User: The target is a four helix bundle protein from the Patescibacteria group, and the most distinctive feature of its binding site is a tryptophan exposed on a loop, right beside a proline. The binder is a nanobody. Here are the sequences.
Target: MKKIFRFREWPVYQEALNFRNWVIENIVPLIPEEERYELTSQLKRALNSIILNIAEGAYRISDKDFAHFLNNSVTSLNEAVACFDICLKDKYINKNLHAEAITLSNNLAKQLIAFHKSLMR
Starting nanobody: QVQLQESGGGVVGPGGSLRLACAFSGRTDNIVYIAWFRQTPGEERDFVAAILWVFDVTSYGDFVEGRFTITRDNAKNTVNLQMNFLKPEDTADYYCAALAKVRRGRLYYYWGQGTQVTVSS

A model of the two together, with the target as the first chain:
């Protein structure tokens, strides 16, 4: 019997999950408690949105709809990157950790964009 | 539809190398990516590596840790997995799979037969 939720096996989905886990483990603990309902909340929402948009796009009737949800994932990733920039500016994270976060963000963005372009061919 | 055949599996000692090949034929204009997965008996499949057809963007499972490299050889119609610094925990059946657009809004996996990799001293 074939599994119903096959999107869970997609490399981009797994990469998005790993990206979120890395940020939760390495960035979020360094954000001050006073940010709990502001920056921290916004970052976590953005991270979740990357993943949830991949899942929502899965098995859409049209390739255009699916591609739209992948574009939403890219938009949410941009929001996470902005959160990392704020963390650097406010000195919650150092320059090296910020660079690592940007590198991981770029890798995930490339996968989302390539997948999106594959659907629009 | 695309057809896939793996080769290159075998027995190797710890620290050794193997090169798996996935020969692809048939329809390829609808491929989103070709990927390698691995499975041990009684376990779910683990994502190993993928190469997206657009831009040849690569992705790797976390456990790979830079030890494996996925490449596409268009002259030979293969997607290859170079596996270096092999460990006993890399022992598994390795499967090549293609994620393809079957028709509008439908993505489907096509699987090879698998090739066994055994890492033992």
């Amino acid at each position: 019997m074939k599994k119903i939720f096959r999107f869970r096996e997609w490399p981009v989905y797994q990469e998005a999950l790993n990206f979120r886990n890395w940020v939760i483990e390495n960035i979020v603990p360094l954000i001050p408690e006073e940010e709990r309902y502001e920056l921290t909340s916004q970052l976590k929402r953005a991270l979740n949105s990357i993943i949830l948009n991949i899942a929502e796009g899965a098995y859409r009737i049209s390739d255009k709809d699916f591609a739209h949800f992948l574009n939403n994932s890219v938009t949410s990733l941009n929001e996470a990157v902005a959160c990392f920039d704020i963390c650097l500016k406010d000195k919650y994270i150092n320059k090296n950790l910020h660079a690592e976060a940007i590198t991981l963000s770029n890798n995930l963005a490339k996968q989302l964009i390539a997948f999106h372009k594959s659907l629009m061919r | 539809q695309v057809q896939l055949q793996e080769s290159g599996g075998g027995v190797v000692g710890p620290g050794g190398s193997l090169r798996l090949a996935c020969a692809f034929s048939g329809r390829t204009d609808n491929i989103v990516y070709i990927a390698w997965f691995r499975q041990t008996p009684g376990e779910e499949r683990d994502f190993v590596a993928a190469i997206l057809w657009v831009f040849d963007v690569t992705s790797y499972g976390d456990f790979v840790e830079g030890r494996f490299t996925i490449t596409r050889d268009n002259a030979k119609n293969t997607v290859n997995l170079q596996m270096n610094f092999l460990k006993p925990e890399d022992t598994a059946d390795y499967y090549c799979a293609a994620l393809a657009k079957v028709r509008r809004g439908r993505l489907y996996y096509y699987w090879g037969q698998g090739t066994q990799v055994t890492v033992s001293s």
How does the starting design meet that tryptophan?

Advisor: With its CDR3. Numbering runs sequentially along each chain, so the tryptophan is target Trp10, and binder residues Leu99, Leu107 and Tyr109 all pack against it. Leu99 and Leu107 also reach target Phe115, while binder Lys101 forms a salt bridge with target Asp63. CDR1 and CDR2 cover target Pro11 and the helix running from Lys110 to Ser118. Nothing here is measured: the structures are computed, and each verdict on binding is a forecast drawn from a modelled interface.

User: Take the starting design as the template. In CDR2, what do valine 54 to phenylalanine and phenylalanine 55 to threonine do together?

Advisor: The predicted effect is negative, so the template stays. Val54 packs on target Lys117 and Ser118, and Phe55 on Ala114 and Lys117. The model gives no dependable placement for either new side chain. Small, polar threonine probably covers Ala114 less well than phenylalanine, but the two changes aren't separated.

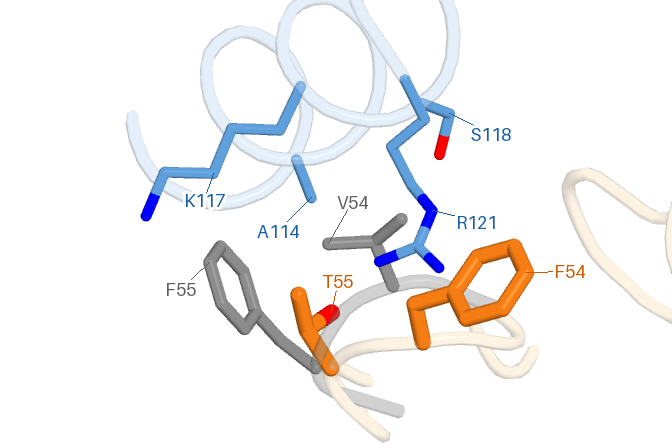
Binder changes valine 54 to phenylalanine and phenylalanine 55 to threonine near target Ala114, Lys117, Ser118 and Arg121, with old side chains gray, new ones orange and target residues blue. Each close-up shows one of several predicted models, with close polar atoms joined by dashes; a bond that most other predictions lack is treated as absent in the text.

User: Next, threonine 58 to leucine in CDR2 with arginine 104 to proline in CDR3?

Advisor: This mutant is more likely to bind, by the model, and it becomes the template. The contacts don't really say why. Residue 58 only grazes target Gln111 before and after, and residue 104 only grazes Ile61 and Asp63. Elsewhere, binder Arg45 gains a salt bridge with target Glu9 while binder Glu44 loses one with Lys3. Neither change can be credited alone.

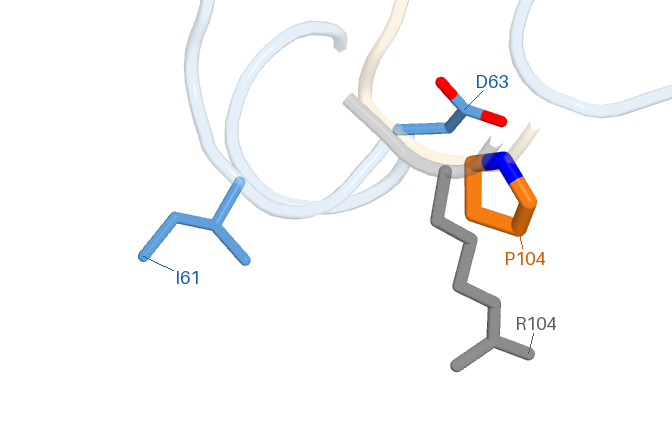
Binder change arginine 104 to proline, beside target Ile61 and Asp63.

User: On that template, what about valine 32 to leucine in CDR1 plus serine 59 to aspartate in CDR2?

Advisor: The pair is predicted to weaken binding severely, and it is dropped. Val32 packs on target Phe115 and Ser118; Ser59 hydrogen-bonds to Glu15 and Gln111. Neither replacement settles into a reliable modelled position. Aspartate is larger than serine and may fit poorly there, and its negative charge beside Glu15 is unlikely to help. How much leucine 32 contributes is unknown.

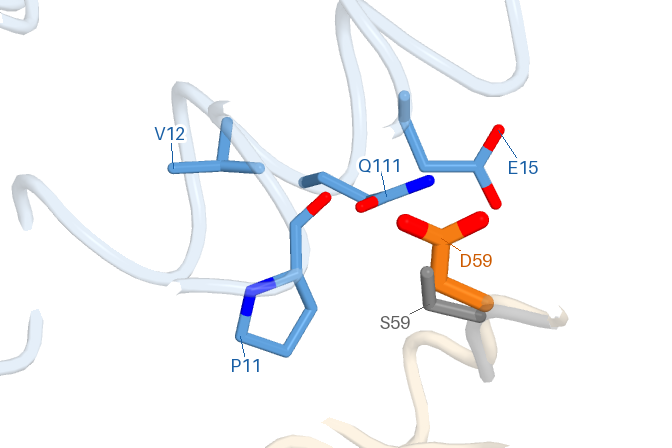
Binder change serine 59 to aspartate, laid onto the earlier design's pose, near target Pro11, Val12, Glu15 and Gln111.

User: Now a single change in CDR1, tyrosine 33 to threonine?

Advisor: It is less likely to bind, by the model, and the template holds. Tyr33 packs on target Trp10 and Pro11; threonine keeps only Pro11. Ser59 also loses its hydrogen bonds to Glu15 and Gln111, although the backbone of Leu58 gains one to Gln111 and Tyr108 now packs on Arg6. A plausible reason is that threonine, both small and polar, suits this nonpolar patch poorly.

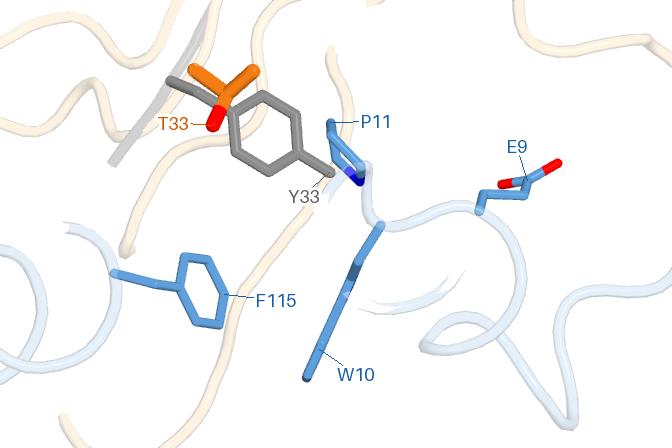
Binder change tyrosine 33 to threonine, near target Glu9, Trp10, Pro11 and Phe115.

User: And leucine 99 to glutamine in CDR3, again alone?

Advisor: That is predicted to diminish binding greatly, so it isn't kept. Leu99 sits against target Trp10 and Phe115, two large aromatic residues, and the model finds no trustworthy place for glutamine. The likely problem is polarity: glutamine's amide is a poor substitute for a greasy side chain here. With only one change made, the drop belongs to it.

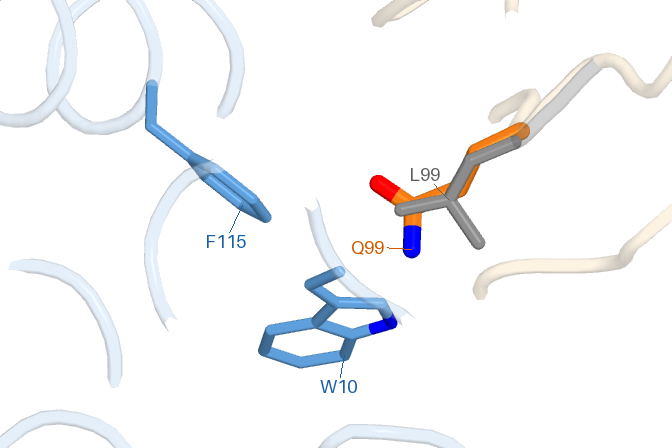
Binder change leucine 99 to glutamine, laid onto the earlier design's pose, beside target Trp10 and Phe115.

User: What if leucine 99 becomes phenylalanine instead, with proline 104 to aspartate?

Advisor: Again the predicted effect is strongly negative, and the template is unchanged. Phenylalanine is nonpolar but bulkier than leucine, so it may not fit between Trp10 and Phe115. Aspartate 104 would put a negative charge near target Asp63, which could also hurt. Neither new side chain is placed dependably, and the mutant can't divide the blame.

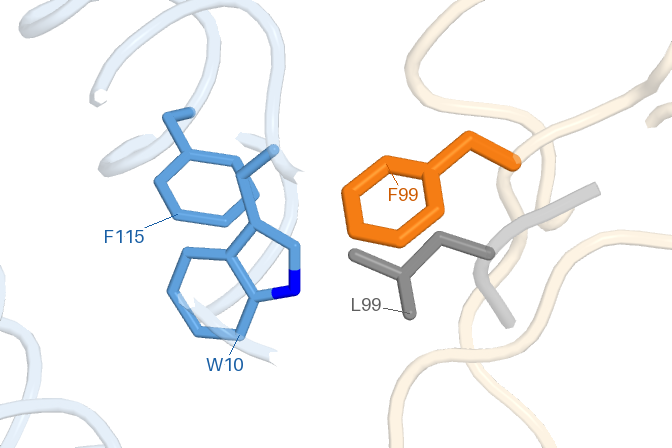
Binder change leucine 99 to phenylalanine, beside target Trp10 and Phe115.

User: Consider leucine 52 to valine in CDR2 together with tyrosine 109 to tryptophan in CDR3.

Advisor: The model sees essentially no difference, so the template remains as it was. Leu52 packs on target Gln111, Ala114 and Phe115, whereas the shorter valine keeps only Ala114. Tryptophan 109 holds on to Trp10 and adds Pro11, and Tyr33 gains a hydrogen bond to the backbone of Val12. These losses and gains may roughly cancel.

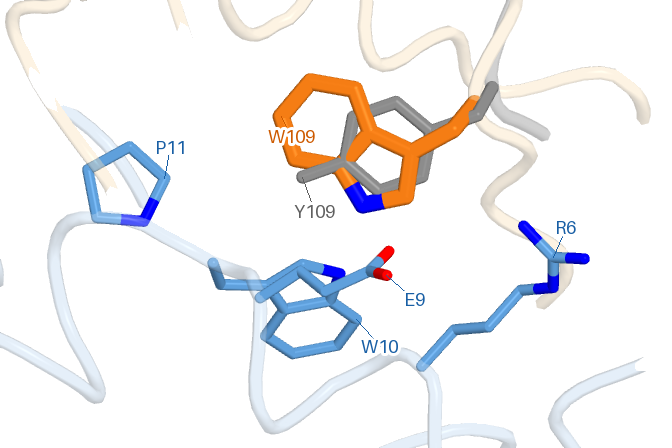
Binder change tyrosine 109 to tryptophan, near target Arg6, Glu9, Trp10 and Pro11.

User: Then tyrosine 33 to tryptophan, paired with phenylalanine 55 to tyrosine?

Advisor: The pair is predicted to strengthen binding and is carried forward as the template. Tryptophan 33 keeps target Trp10 and Pro11 and adds Phe115, probably thanks to its larger aromatic surface. Tyrosine 55 keeps Ala114 but gives up Lys117. Some CDR2 contacts go too, including Leu52 with Phe115, so the gain isn't uniform, and the two changes can't be told apart.

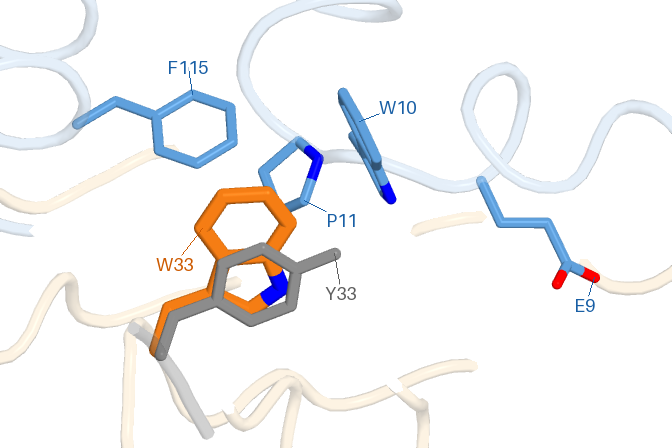
Binder change tyrosine 33 to tryptophan, near target Glu9, Trp10, Pro11 and Phe115.

User: With Trp33 in place, how do leucine 52 to histidine and leucine 58 to methionine fare?

Advisor: Binding is predicted to weaken, and neither change is kept. Locally the picture looks good: histidine still packs on target Ala114 and hydrogen-bonds to its backbone and to Ser118, while the backbone at methionine 58 bonds to Gln111. But Trp33 loses both Trp10 and Phe115. That lost aromatic contact may outweigh the new polar ones.

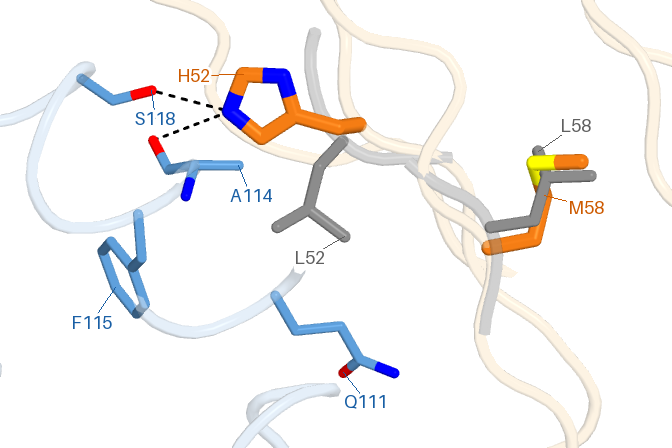
Binder changes leucine 52 to histidine and leucine 58 to methionine, near target Gln111, Ala114, Phe115 and Ser118.

User: Valine 32 to threonine and serine 59 to glutamine?

Advisor: A large predicted loss, so the template stands. Val32 packs on target Phe115 and Ser118, and Ser59 hydrogen-bonds to Gln111; neither new side chain has a dependable modelled position. Glutamine, like aspartate before it, is larger than serine, which may be the difficulty at 59. Threonine is also more polar than valine against Phe115, and the two effects remain tangled.

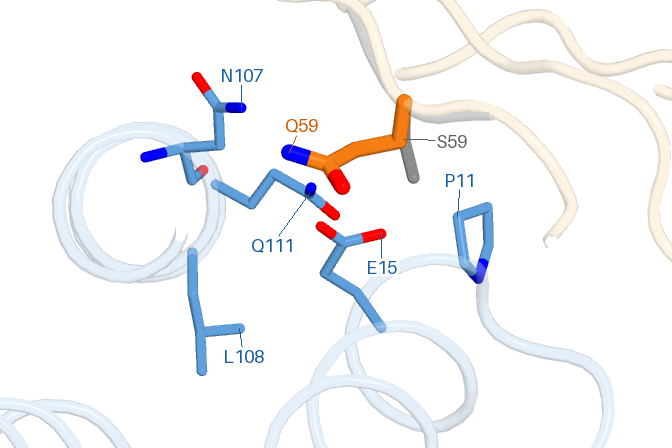
Binder change serine 59 to glutamine, laid onto the earlier design's pose, near target Pro11, Glu15, Asn107, Leu108 and Gln111.

User: Back in CDR3, leucine 99 to proline with leucine 107 to serine?

Advisor: By the model this mutant is much less likely to bind, and it is set aside. Leu99 packs on target Trp10, and Leu107 on Trp10, Phe66 and Phe115. Serine is small and polar, so it probably can't fill leucine's place among those aromatic rings. Proline at 99 may add to the damage, but the pair doesn't show how much.

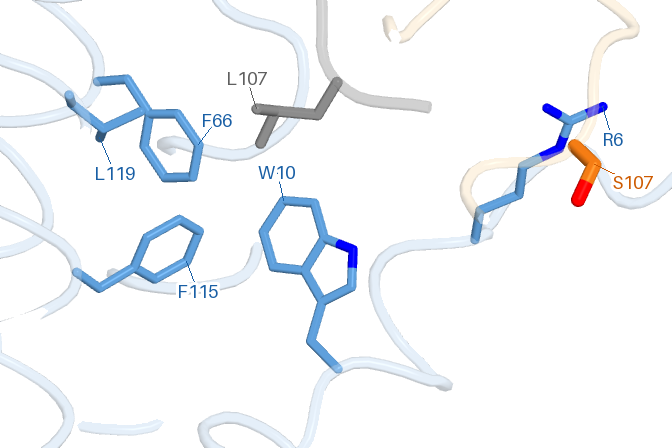
Binder change leucine 107 to serine, laid onto the earlier design's pose, near target Arg6, Trp10, Phe66, Phe115 and Leu119.

User: How about tryptophan 33 to tyrosine along with serine 59 to arginine?

Advisor: The predicted effect is negative, and large; the template keeps Trp33 and Ser59. Trp33 touches target Trp10, Pro11 and Phe115, and Ser59 hydrogen-bonds to Gln111. Arginine's positive charge might have been expected to suit nearby Glu15, so charge alone doesn't explain position 59. Size remains a candidate, since arginine is far bulkier than serine, but tyrosine 33 changed too.

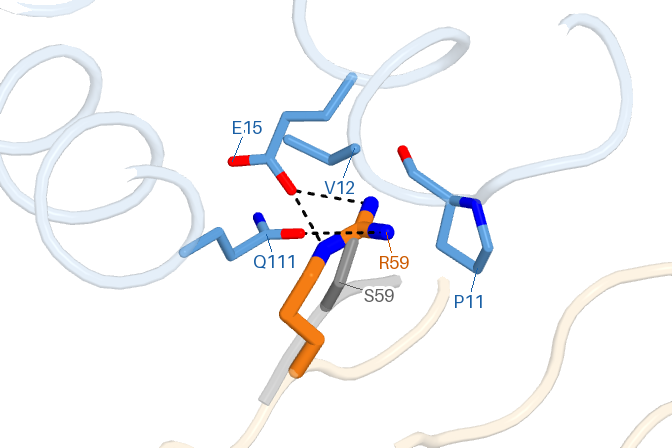
Binder change serine 59 to arginine, near target Pro11, Val12, Glu15 and Gln111.

User: Just one change now: leucine 52 to tyrosine?

Advisor: It is predicted to boost binding and becomes the template. Leu52 packs on target Gln111 and Ala114. Tyrosine keeps both, adds Phe115, and hydrogen-bonds to Gln111 and to the backbone of Val12. Pairing an aromatic ring with a polar hydroxyl is the probable advantage. Neighbors shift as well: Tyr55 trades Ala114 for a hydrogen bond to Lys117, and Trp33 loses Phe115.

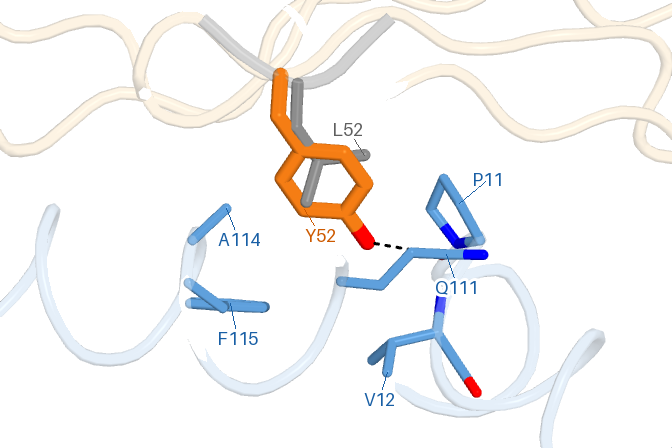
Binder change leucine 52 to tyrosine, near target Pro11, Val12, Gln111, Ala114 and Phe115.

User: Asparagine 30 to glutamine in CDR1, with leucine 107 to phenylalanine?

Advisor: This one is less likely to bind, by the model, and isn't adopted. The contacts give little explanation. Asn30 only grazes target Arg121, and glutamine has no steady contact at all. Phenylalanine 107 packs on the same Phe66, Phe115 and Leu119 that leucine did. Its extra bulk may be awkward there, but that is a guess.

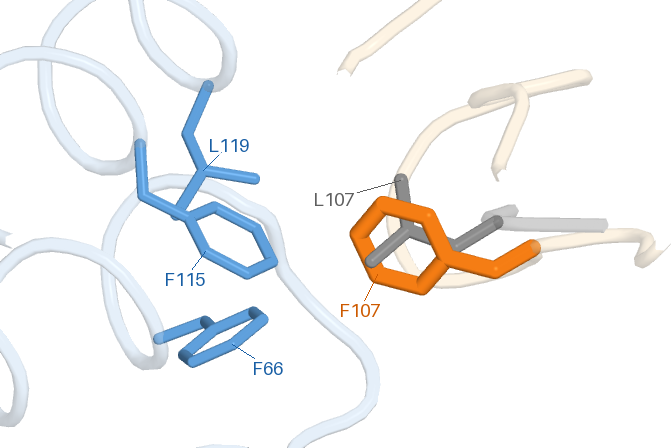
Binder change leucine 107 to phenylalanine, near target Phe66, Phe115 and Leu119.

User: And tryptophan 33 to valine with glycine 105 to serine?

Advisor: The predicted effect is positive, and both changes enter the template. Valine 33 keeps target Pro11 but gives up Trp10. Serine 105 retains the backbone hydrogen bond to Asp63, while its side chain packs on Ser62 and bonds to the backbone of Arg60. Those added polar contacts probably help, though the pair doesn't isolate them. Arg106 also engages Tyr59.

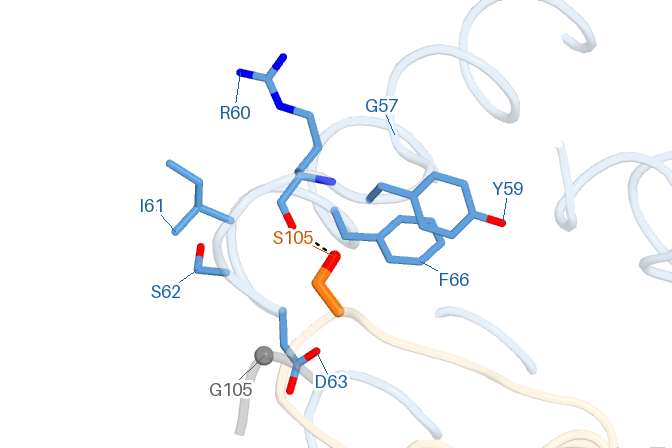
Binder change glycine 105 to serine, near target Gly57, Tyr59, Arg60, Ile61, Ser62, Asp63 and Phe66.

User: Which design comes out best overall?

Advisor: That last mutant, predicted to bind far more strongly than the starting design. It carries valine 33, tyrosine 52, tyrosine 55, leucine 58, proline 104 and serine 105.
Best design: QVQLQESGGGVVGPGGSLRLACAFSGRTDNIVVIAWFRQTPGEERDFVAAIYWVYDVLSYGDFVEGRFTITRDNAKNTVNLQMNFLKPEDTADYYCAALAKVRPSRLYYYWGQGTQVTVSS

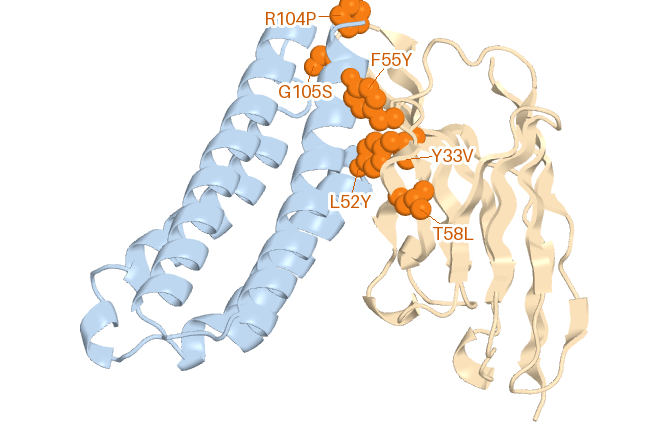
The whole final complex, with the target pale blue, the binder pale orange and the side chains that differ from the start shown as orange spheres.

User: So what does this target want from a binder?

Advisor: The predictions favor a nonpolar CDR3 core on Trp10, Phe66 and Phe115. Leucine is the best choice tried at 99, where glutamine alone is very costly and phenylalanine and proline appear only in poor pairs. Leucine also looks best at 107, though serine and phenylalanine there were tested only alongside other changes.

Over Gln111, Ala114 and Phe115, they favor tyrosine at 52, the clearest single gain. An aromatic residue at 55 looks preferable to threonine, with less certainty. Position 33, against Pro11, seems to want a nonpolar side chain: tryptophan and valine both appear in improved pairs, while threonine alone does worse.

Serine at 59 is best left alone, since aspartate, glutamine and arginine all come with large predicted losses, though always beside a second change. Valine 32 is doubtful for the same reason. Near Arg60 to Asp63, serine 105 looks useful, and Lys101 keeps its salt bridge to Asp63 in the final model. Above all, the predictions advise against polar side chains facing the aromatic patch and extra bulk at 59.